# Minibinder variants against an ArnR1-like winged helix-turn-helix protein

The target is an ArnR1-like winged helix-turn-helix domain-containing protein from a Nitrosopumilales archaeon.

Target sequence: MLSIILKVVSEGGATQTDIMYKASMNFRLMKKYMSFLSKNGLLIKEGASYRITDKGVYFLQIYDQLNEMI

Starting binder, the first reference: DDEHDDEEEIARFFDEVIEFFPKGISDPEALLKFIRKLRKRANPDQRKKLDAAEKLVEESGDDLSPDTQRKVFKVLFEIVIELIEEEIANQ

Modelled complex:
């Protein structure tokens, strides 16, 4: 779930509706994920959209490298 | 039930695991300490995975091979992610 949200946002900014649709999650759960990601510096809210941070990009790089090791 | 303390501790686990990856593991004792911290919050299935990772580190002694480091890191990263998602779901 975390990696899906960050990938969606990394593709060029995303609204909550975009994230809910692409990650197939309900609004309540999506809000909890977005709160965690923002609180920990992986996303930044800019108006109605979210942008990925350098920390978020680094997380995705780790996630992708670990999946290649399988 | 301490929602703020739990969330902050799990966020620190997240920060710690990301820092381990780029530098490699220069101190096996620090890695063992991190494994033991995660174990305190792990369910029985996660604990089995952590115990296996701990054994890999202990068997390598002071000089972990790059392959062993990656295997251990993969386990730790996956468990940290599971703990985060469990914490989110419980809020």
């Amino acid at each position: 779930m975390l990696s899906i949200i960050l990938k969606v946002v990394s593709e060029g900014g995303a609204t909550q509706t975009d994230i809910m649709y692409k990650a197939s999650m309900n609004f309540r759960l999506m809000k909890k994920y977005m709160s965690f990601l923002s609180k920990n510096g992986l996303l930044i809210k800019e108006g109605a959209s979210y942008r990925i941070t350098d920390k978020g990009v680094y997380f995705l790089q780790i996630y992708d490298q670990l999946n290649e090791m399988i | 039930d301490d929602e703020h303390d739990d969330e902050e501790e799990i966020a620190r686990f997240f920060d710690e695991v990301i820092e381990f990856f780029p530098k490699g593991i220069s101190d096996p004792e620090a890695l063992l300490k991190f494994i033991r911290k995660l174990r305190k919050r792990a369910n029985p299935d996660q604990r089995k995975k952590l115990d296996a990772a701990e054994k890999l580190v202990e068997e390598s002694g002071d000089d972990l091979s790059p392959d062993t480091q990656r295997k251990v890191f993969k386990v730790l990263f996956e468990i940290v992610i599971e703990l985060i998602e469990e914490e989110i779901a419980n809020q």

All structures and binding effects described here come from computation, not experiment.

## Variant 1

Does F73L+I84E+A89K leave predicted binding unchanged?

Result: No, predicted binding goes down. All three mutations lie in binder helix 4. F73 packs against target I62 and L66, whereas leucine only grazes L66. E84 keeps isoleucine's contact with target F36 but puts a charge beside that ring, and K89 adds little. Poorer hydrophobic packing is a plausible cause.

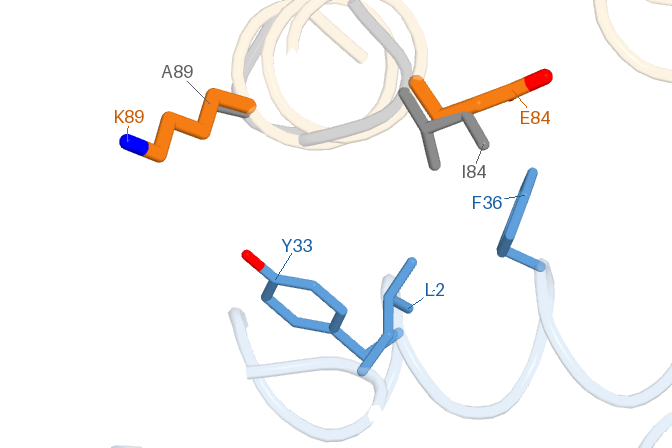
I84E and A89K near target L2, Y33 and F36, with old side chains gray, new ones orange and target residues blue. Here and below, any dashes link polar atoms that lie close in one sampled model; the text goes by what most predictions agree on, which may be fewer bonds.

## Variant 2

Compared with the reference, does E7D+D15L+F77Y improve predicted binding?

Result: No, predicted binding declines. The variant cannot be placed reliably on the target. In the reference, binder E7 and D15 in helix 1 form salt bridges with target K39 and K55, while F77 in helix 4 nestles among target F59, I62, Y63 and L66. Shortening one acid, removing the other or burying a hydroxyl could each be costly.

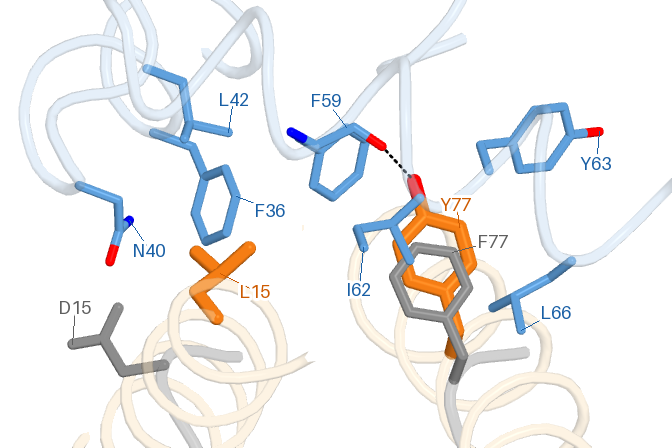
F77Y and D15L with target F36, N40, L42, F59, I62, Y63 and L66.

## Variant 3

What is the expected effect of P22F on binding?

Result: It is expected to have little effect. Proline and phenylalanine both rest against target Y58. Binder F21 gains target L66, but binder I18 and F73 lose Y58 and I62 respectively, so the changes may cancel. The reference stays.

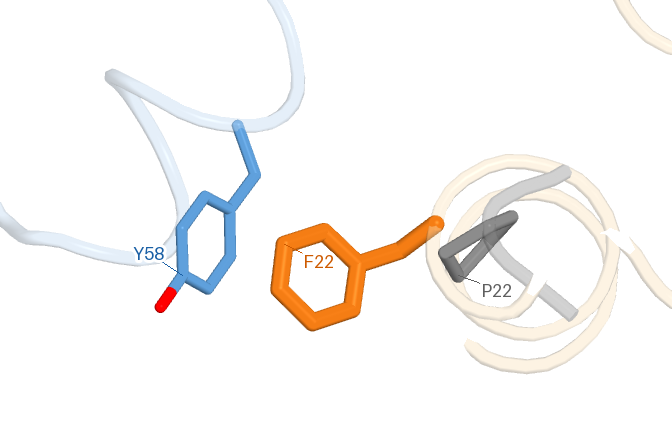
P22F beside target Y58.

## Variant 4

Does E7R+I88N lose predicted affinity?

Result: Yes, predicted affinity falls sharply. No dependable bound structure emerges. Arginine puts a positive charge where binder E7 pairs with target K39, and small, polar asparagine replaces binder I88, which packs against target K32, Y33 and F36. Either could be responsible.

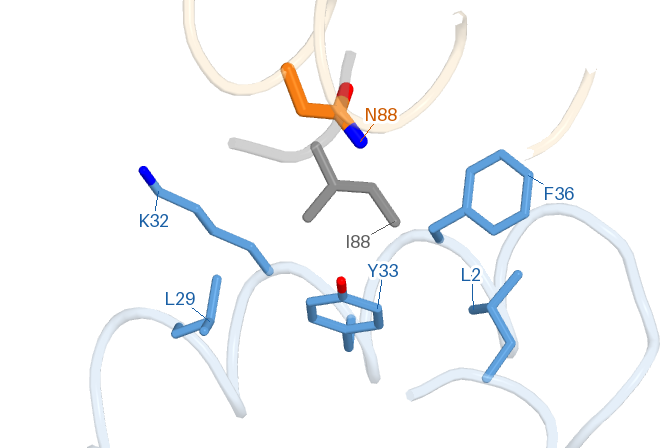
I88N, overlaid on the reference pose, with target L2, L29, K32, Y33 and F36.

## Variant 5

Does F77L+I88E leave predicted binding unchanged?

Result: No, predicted binding goes down steeply. The binding mode is again uncertain. Leucine offers less surface than binder F77 to the target's F59, I62, Y63 and L66, while E88 brings charge to a site beside target Y33 and F36. Two hydrophobic anchors are probably compromised at once.

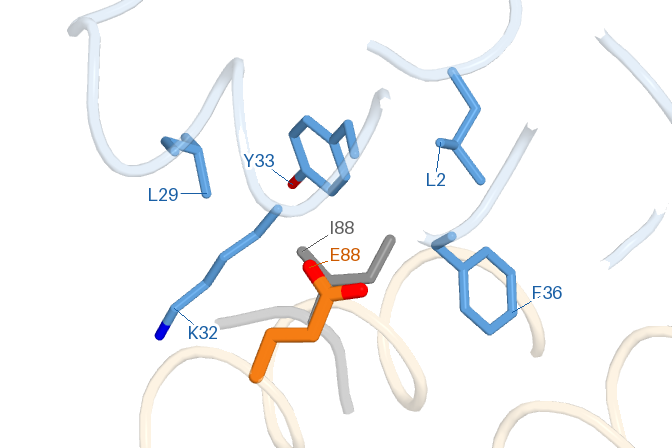
I88E with target L2, L29, K32, Y33 and F36.

## Variant 6

Does E78F improve predicted binding over the reference?

Result: Yes, predicted binding improves. Binder E78 in helix 4 has no stable partner, but phenylalanine reaches target Y63 and L66, likely extending the hydrophobic patch around binder F77. Binder K74 also gains a hydrogen bond to the target's L66 backbone. This variant becomes the reference.

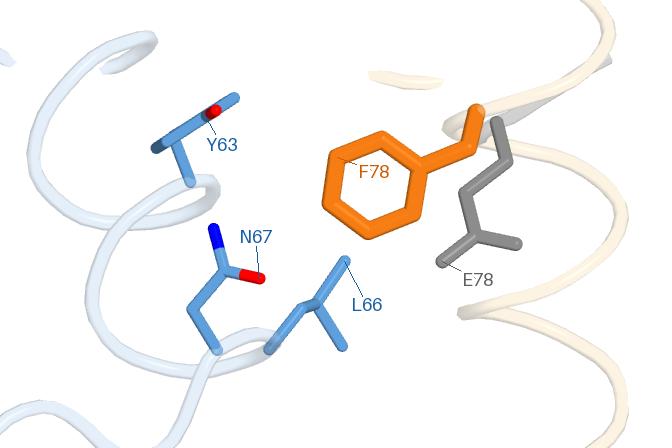
E78F with target Y63, L66 and N67.

## Variant 7

How is F14L+P22E+A89E expected to affect binding?

Result: It is expected to enhance binding. Binder L14 keeps target F59 but gives up L42, and E22 lies more fully against target Y58 than proline does. Where alanine only skims target K32, E89 packs on L29 and Y33 and hydrogen-bonds to the latter. Binder E7 and A11 now meet target F36, although F73 loses its packing. The credit cannot be divided, and all three mutations join the reference.

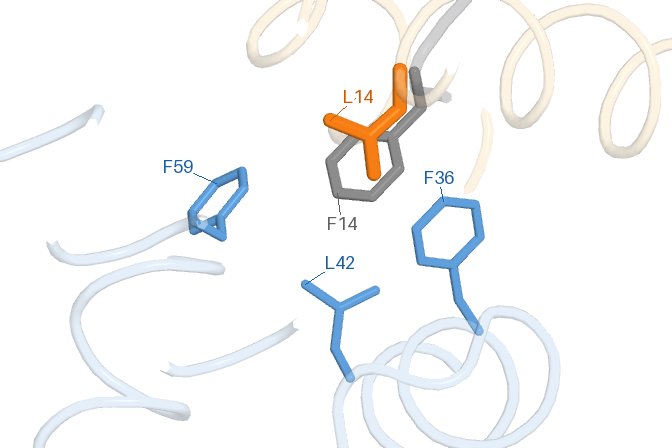
F14L with target F36, L42 and F59.

## Variant 8

Does K71Y+I88D+E89Y lose affinity in the model?

Result: Yes, modelled affinity is lost. Binder D88 merely brushes target K32, abandoning isoleucine's packing on Y33 and F36. Y89 loses glutamate's hydrogen bond to target Y33, and neither residue at binder position 71 makes lasting contact. The damage probably lies at the end of helix 4.

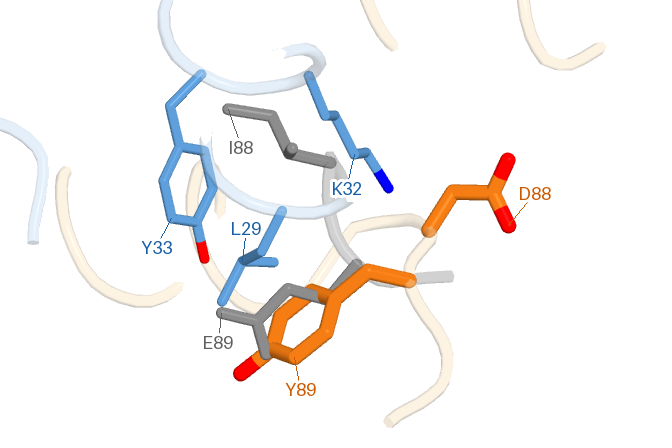
I88D and E89Y with target L29, K32 and Y33, the old binder overlaid on the new pose.

## Variant 9

Does D5R+E22K leave predicted binding unchanged?

Result: Yes, predicted binding is about the same. Binder position 5 stays clear of the target, and K22 lies against target Y58 as glutamate does. This suggests that the ring uses the side chain's carbon stem, whatever the charge at its tip. The reference stays.

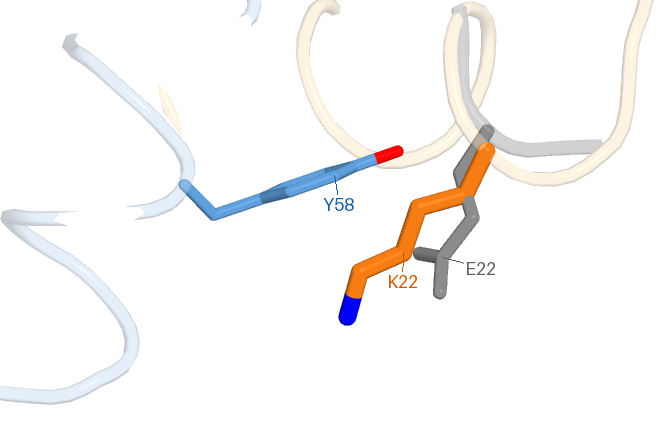
E22K beside target Y58.

## Variant 10

Against the reference, does E7R+R70E+K71L improve predicted binding?

Result: No, predicted binding declines. Binder R7 loses glutamate's contact with target F36. Position 70 trades glancing contacts with target Q65 and L66 for packing on M69, while position 71 remains unengaged. Both variants carrying E7R fare poorly, which casts suspicion on it, though neither tests it alone.

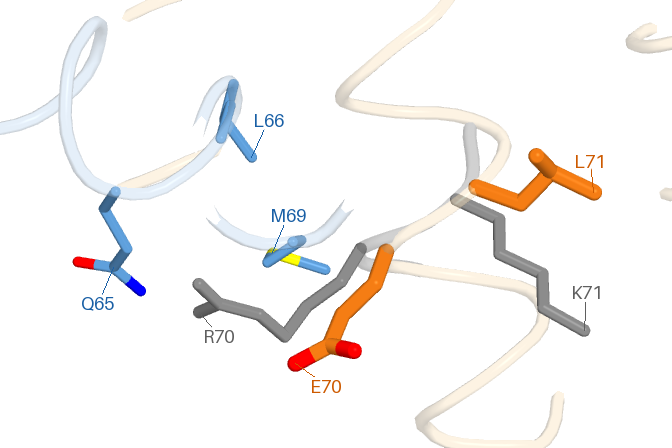
R70E and K71L with target Q65, L66 and M69.

## Variant 11

What effect is R70G expected to have on binding?

Result: Essentially none is expected. Binder R70 only skims target Q65 and L66, so there seems little to lose. Glycine lightly touches target L66 and M69, and binder K74 gains a hydrogen bond to the M69 backbone. The reference stays.

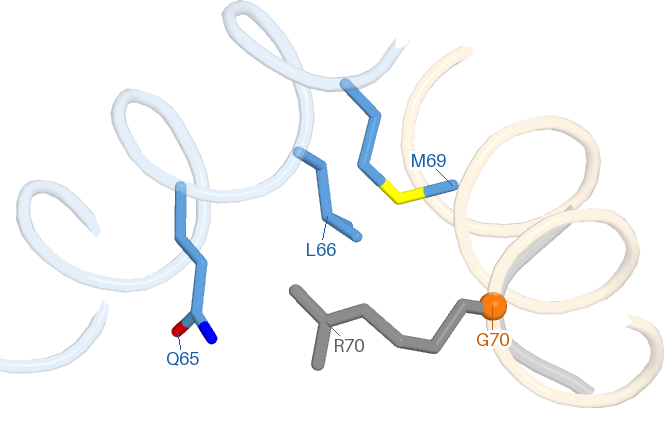
R70G with target Q65, L66 and M69.

## Variant 12

Does F78M+I84H+E85I lose predicted affinity?

Result: Yes, a great deal of predicted affinity is lost. No trustworthy complex is obtained. Methionine removes the binder ring that lies on target Y63, L66 and N67, and histidine is more polar than the isoleucine facing target L2 and F36. Isoleucine's side chain cannot reproduce binder E85's hydrogen bonds to the target's M1 and L2 backbone. All three may contribute.

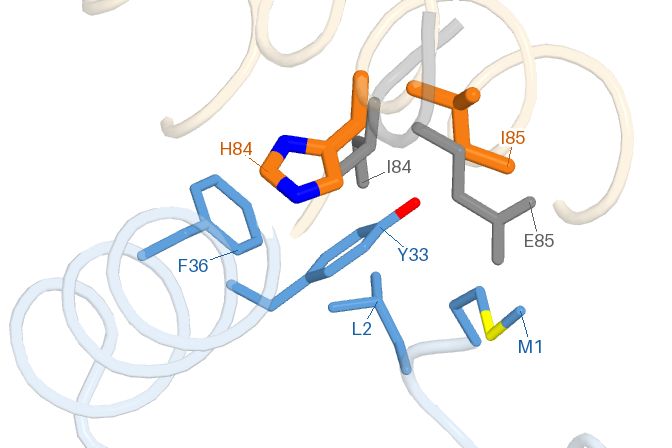
E85I and I84H with target M1, L2, Y33 and F36.

## Variant 13

Does F78L+I81R+I84P leave predicted binding unchanged?

Result: No, predicted binding drops drastically. The binder's placement is unresolved, so any explanation is tentative. Leucine shrinks the side chain at 78, arginine introduces charge where binder I81 packs on target F59 and Y63, and proline at 84 may kink helix 4.

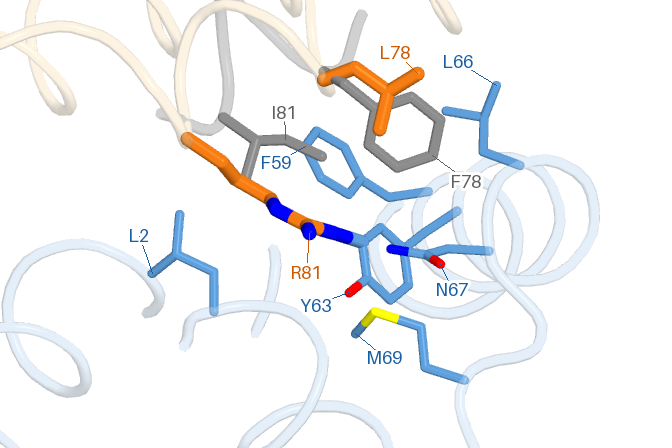
I81R and F78L with target L2, F59, Y63, L66, N67 and M69.

## Variant 14

Does E3H+I18L+F21I bind better than the reference in the model?

Result: Yes, modelled binding improves. Binder position 3 remains off the interface. L18 keeps target Y58 but loses I62, while I21 keeps target I62 but loses L66. Binder E22 gains a backbone hydrogen bond to target Y58, and K74 bonds to the target's M69 backbone. Despite less packing, the reshaped helix 1 may seat better. This variant becomes the reference.

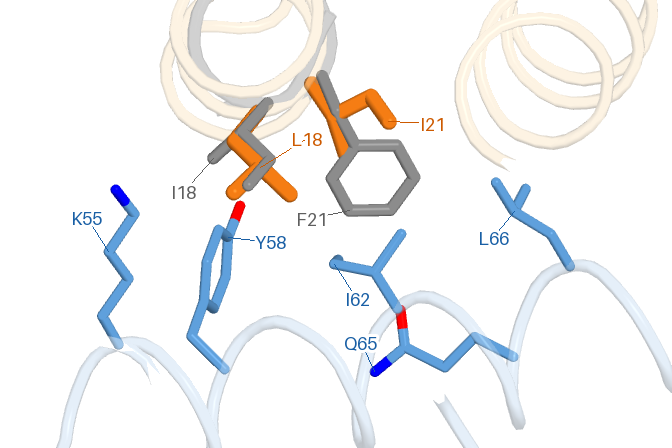
F21I and I18L with target K55, Y58, I62, Q65 and L66.

## Variant 15

What is the expected effect of A11G+E89D on binding?

Result: No appreciable effect is expected. Glycine loosens binder A11's contact with target F36. The shorter D89 loses packing on target Y33 but preserves the hydrogen bond, which may be what matters. The reference stays.

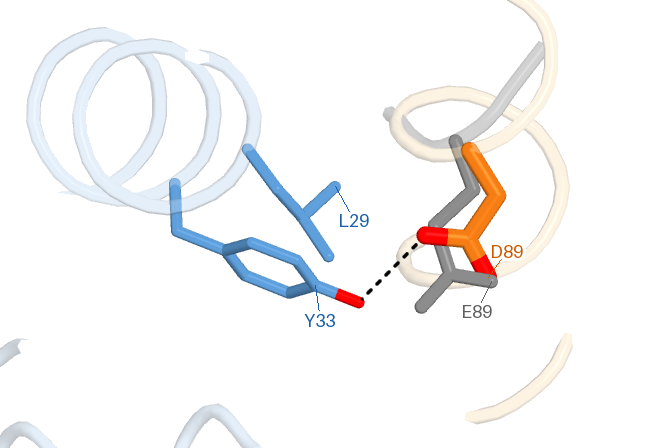
E89D with target L29 and Y33.

## Variant 16

Does A11G alone lose predicted affinity?

Result: No, predicted affinity is preserved. Without alanine's methyl group, the binder only grazes target F36 and N40 here. As in variant 15, binder E85 loses its bond to the target's L2 backbone. Together, the two variants suggest that A11G and E89D are each tolerated. Neither is kept.

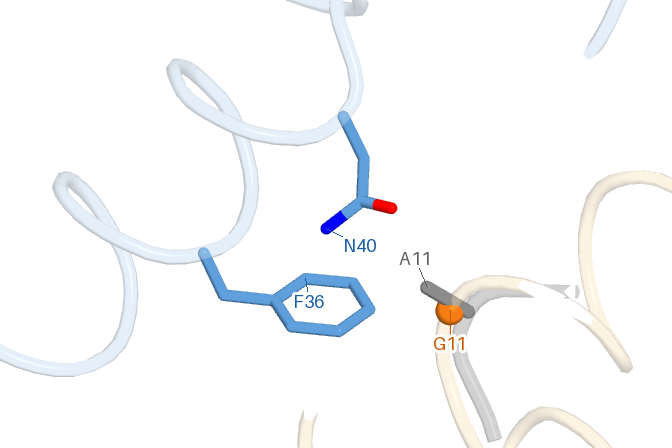
A11G with target F36 and N40.

## Variant 17

Does D2P+R70G leave predicted binding unchanged?

Result: No, predicted binding goes up. Binder position 2 makes no stable contact before or after. Glycine gives up R70's packing on target M69, while binder K74 gains a hydrogen bond to the target's L66 backbone. R70G alone makes little difference in variant 11, so D2P or the changed background may matter, but the contacts do not settle this. Both mutations are kept.

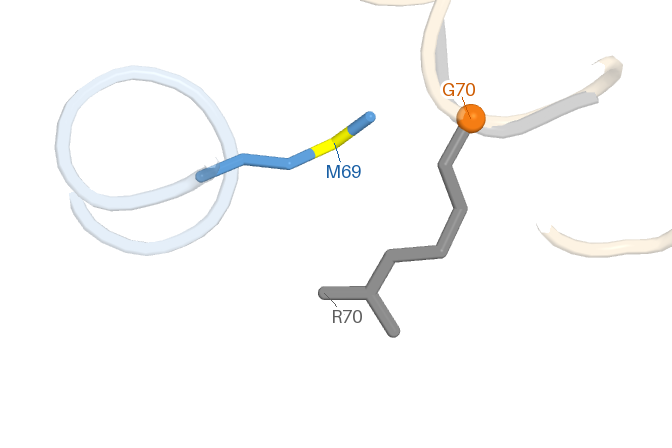
R70G beside target M69.

## What the target favors

The best design is variant 17, with a confidently modelled interface and far better predicted binding than the start. It carries D2P+E3H+F14L+I18L+F21I+P22E+R70G+E78F+A89E.

Final sequence: DPHHDDEEEIARFLDEVLEFIEKGISDPEALLKFIRKLRKRANPDQRKKLDAAEKLVEESGDDLSPDTQGKVFKVLFFIVIELIEEEIENQ

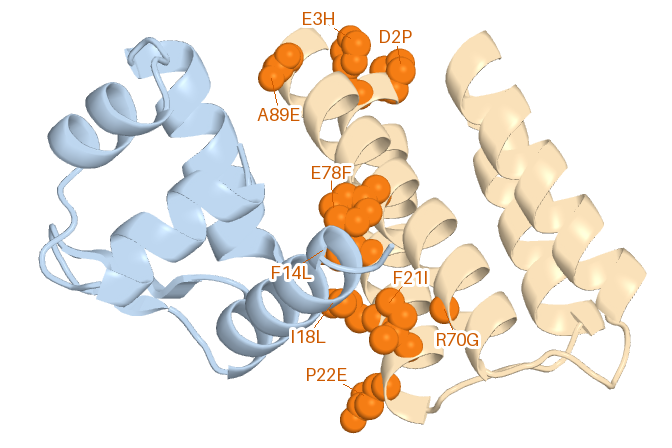
The final complex, with the target pale blue, the binder pale orange and mutated side chains as orange spheres.

The predictions favor a hydrophobic face on binder helix 4. Phenylalanines at 77 and 78 cover the target patch around F59, I62, Y63 and L66, and isoleucines at 81, 84 and 88 continue toward target L2, Y33 and F36. Polar groups flank this face: binder K74 and E85 bond to the target backbone, and an acid at 89 bonds to target Y33.

In binder helix 1, the predictions favor aliphatic residues at 14, 18 and 21, facing target F59, Y58 and I62 respectively, with D15 retained opposite target K55. Binder positions 11, 22 and 70 are more permissive.

They argue against polar or charged residues at binder positions 81, 84 and 88, proline within helix 4, replacing either phenylalanine anchor, and arginine at 7. These cautions come from combined mutations, so each individual cost remains an inference.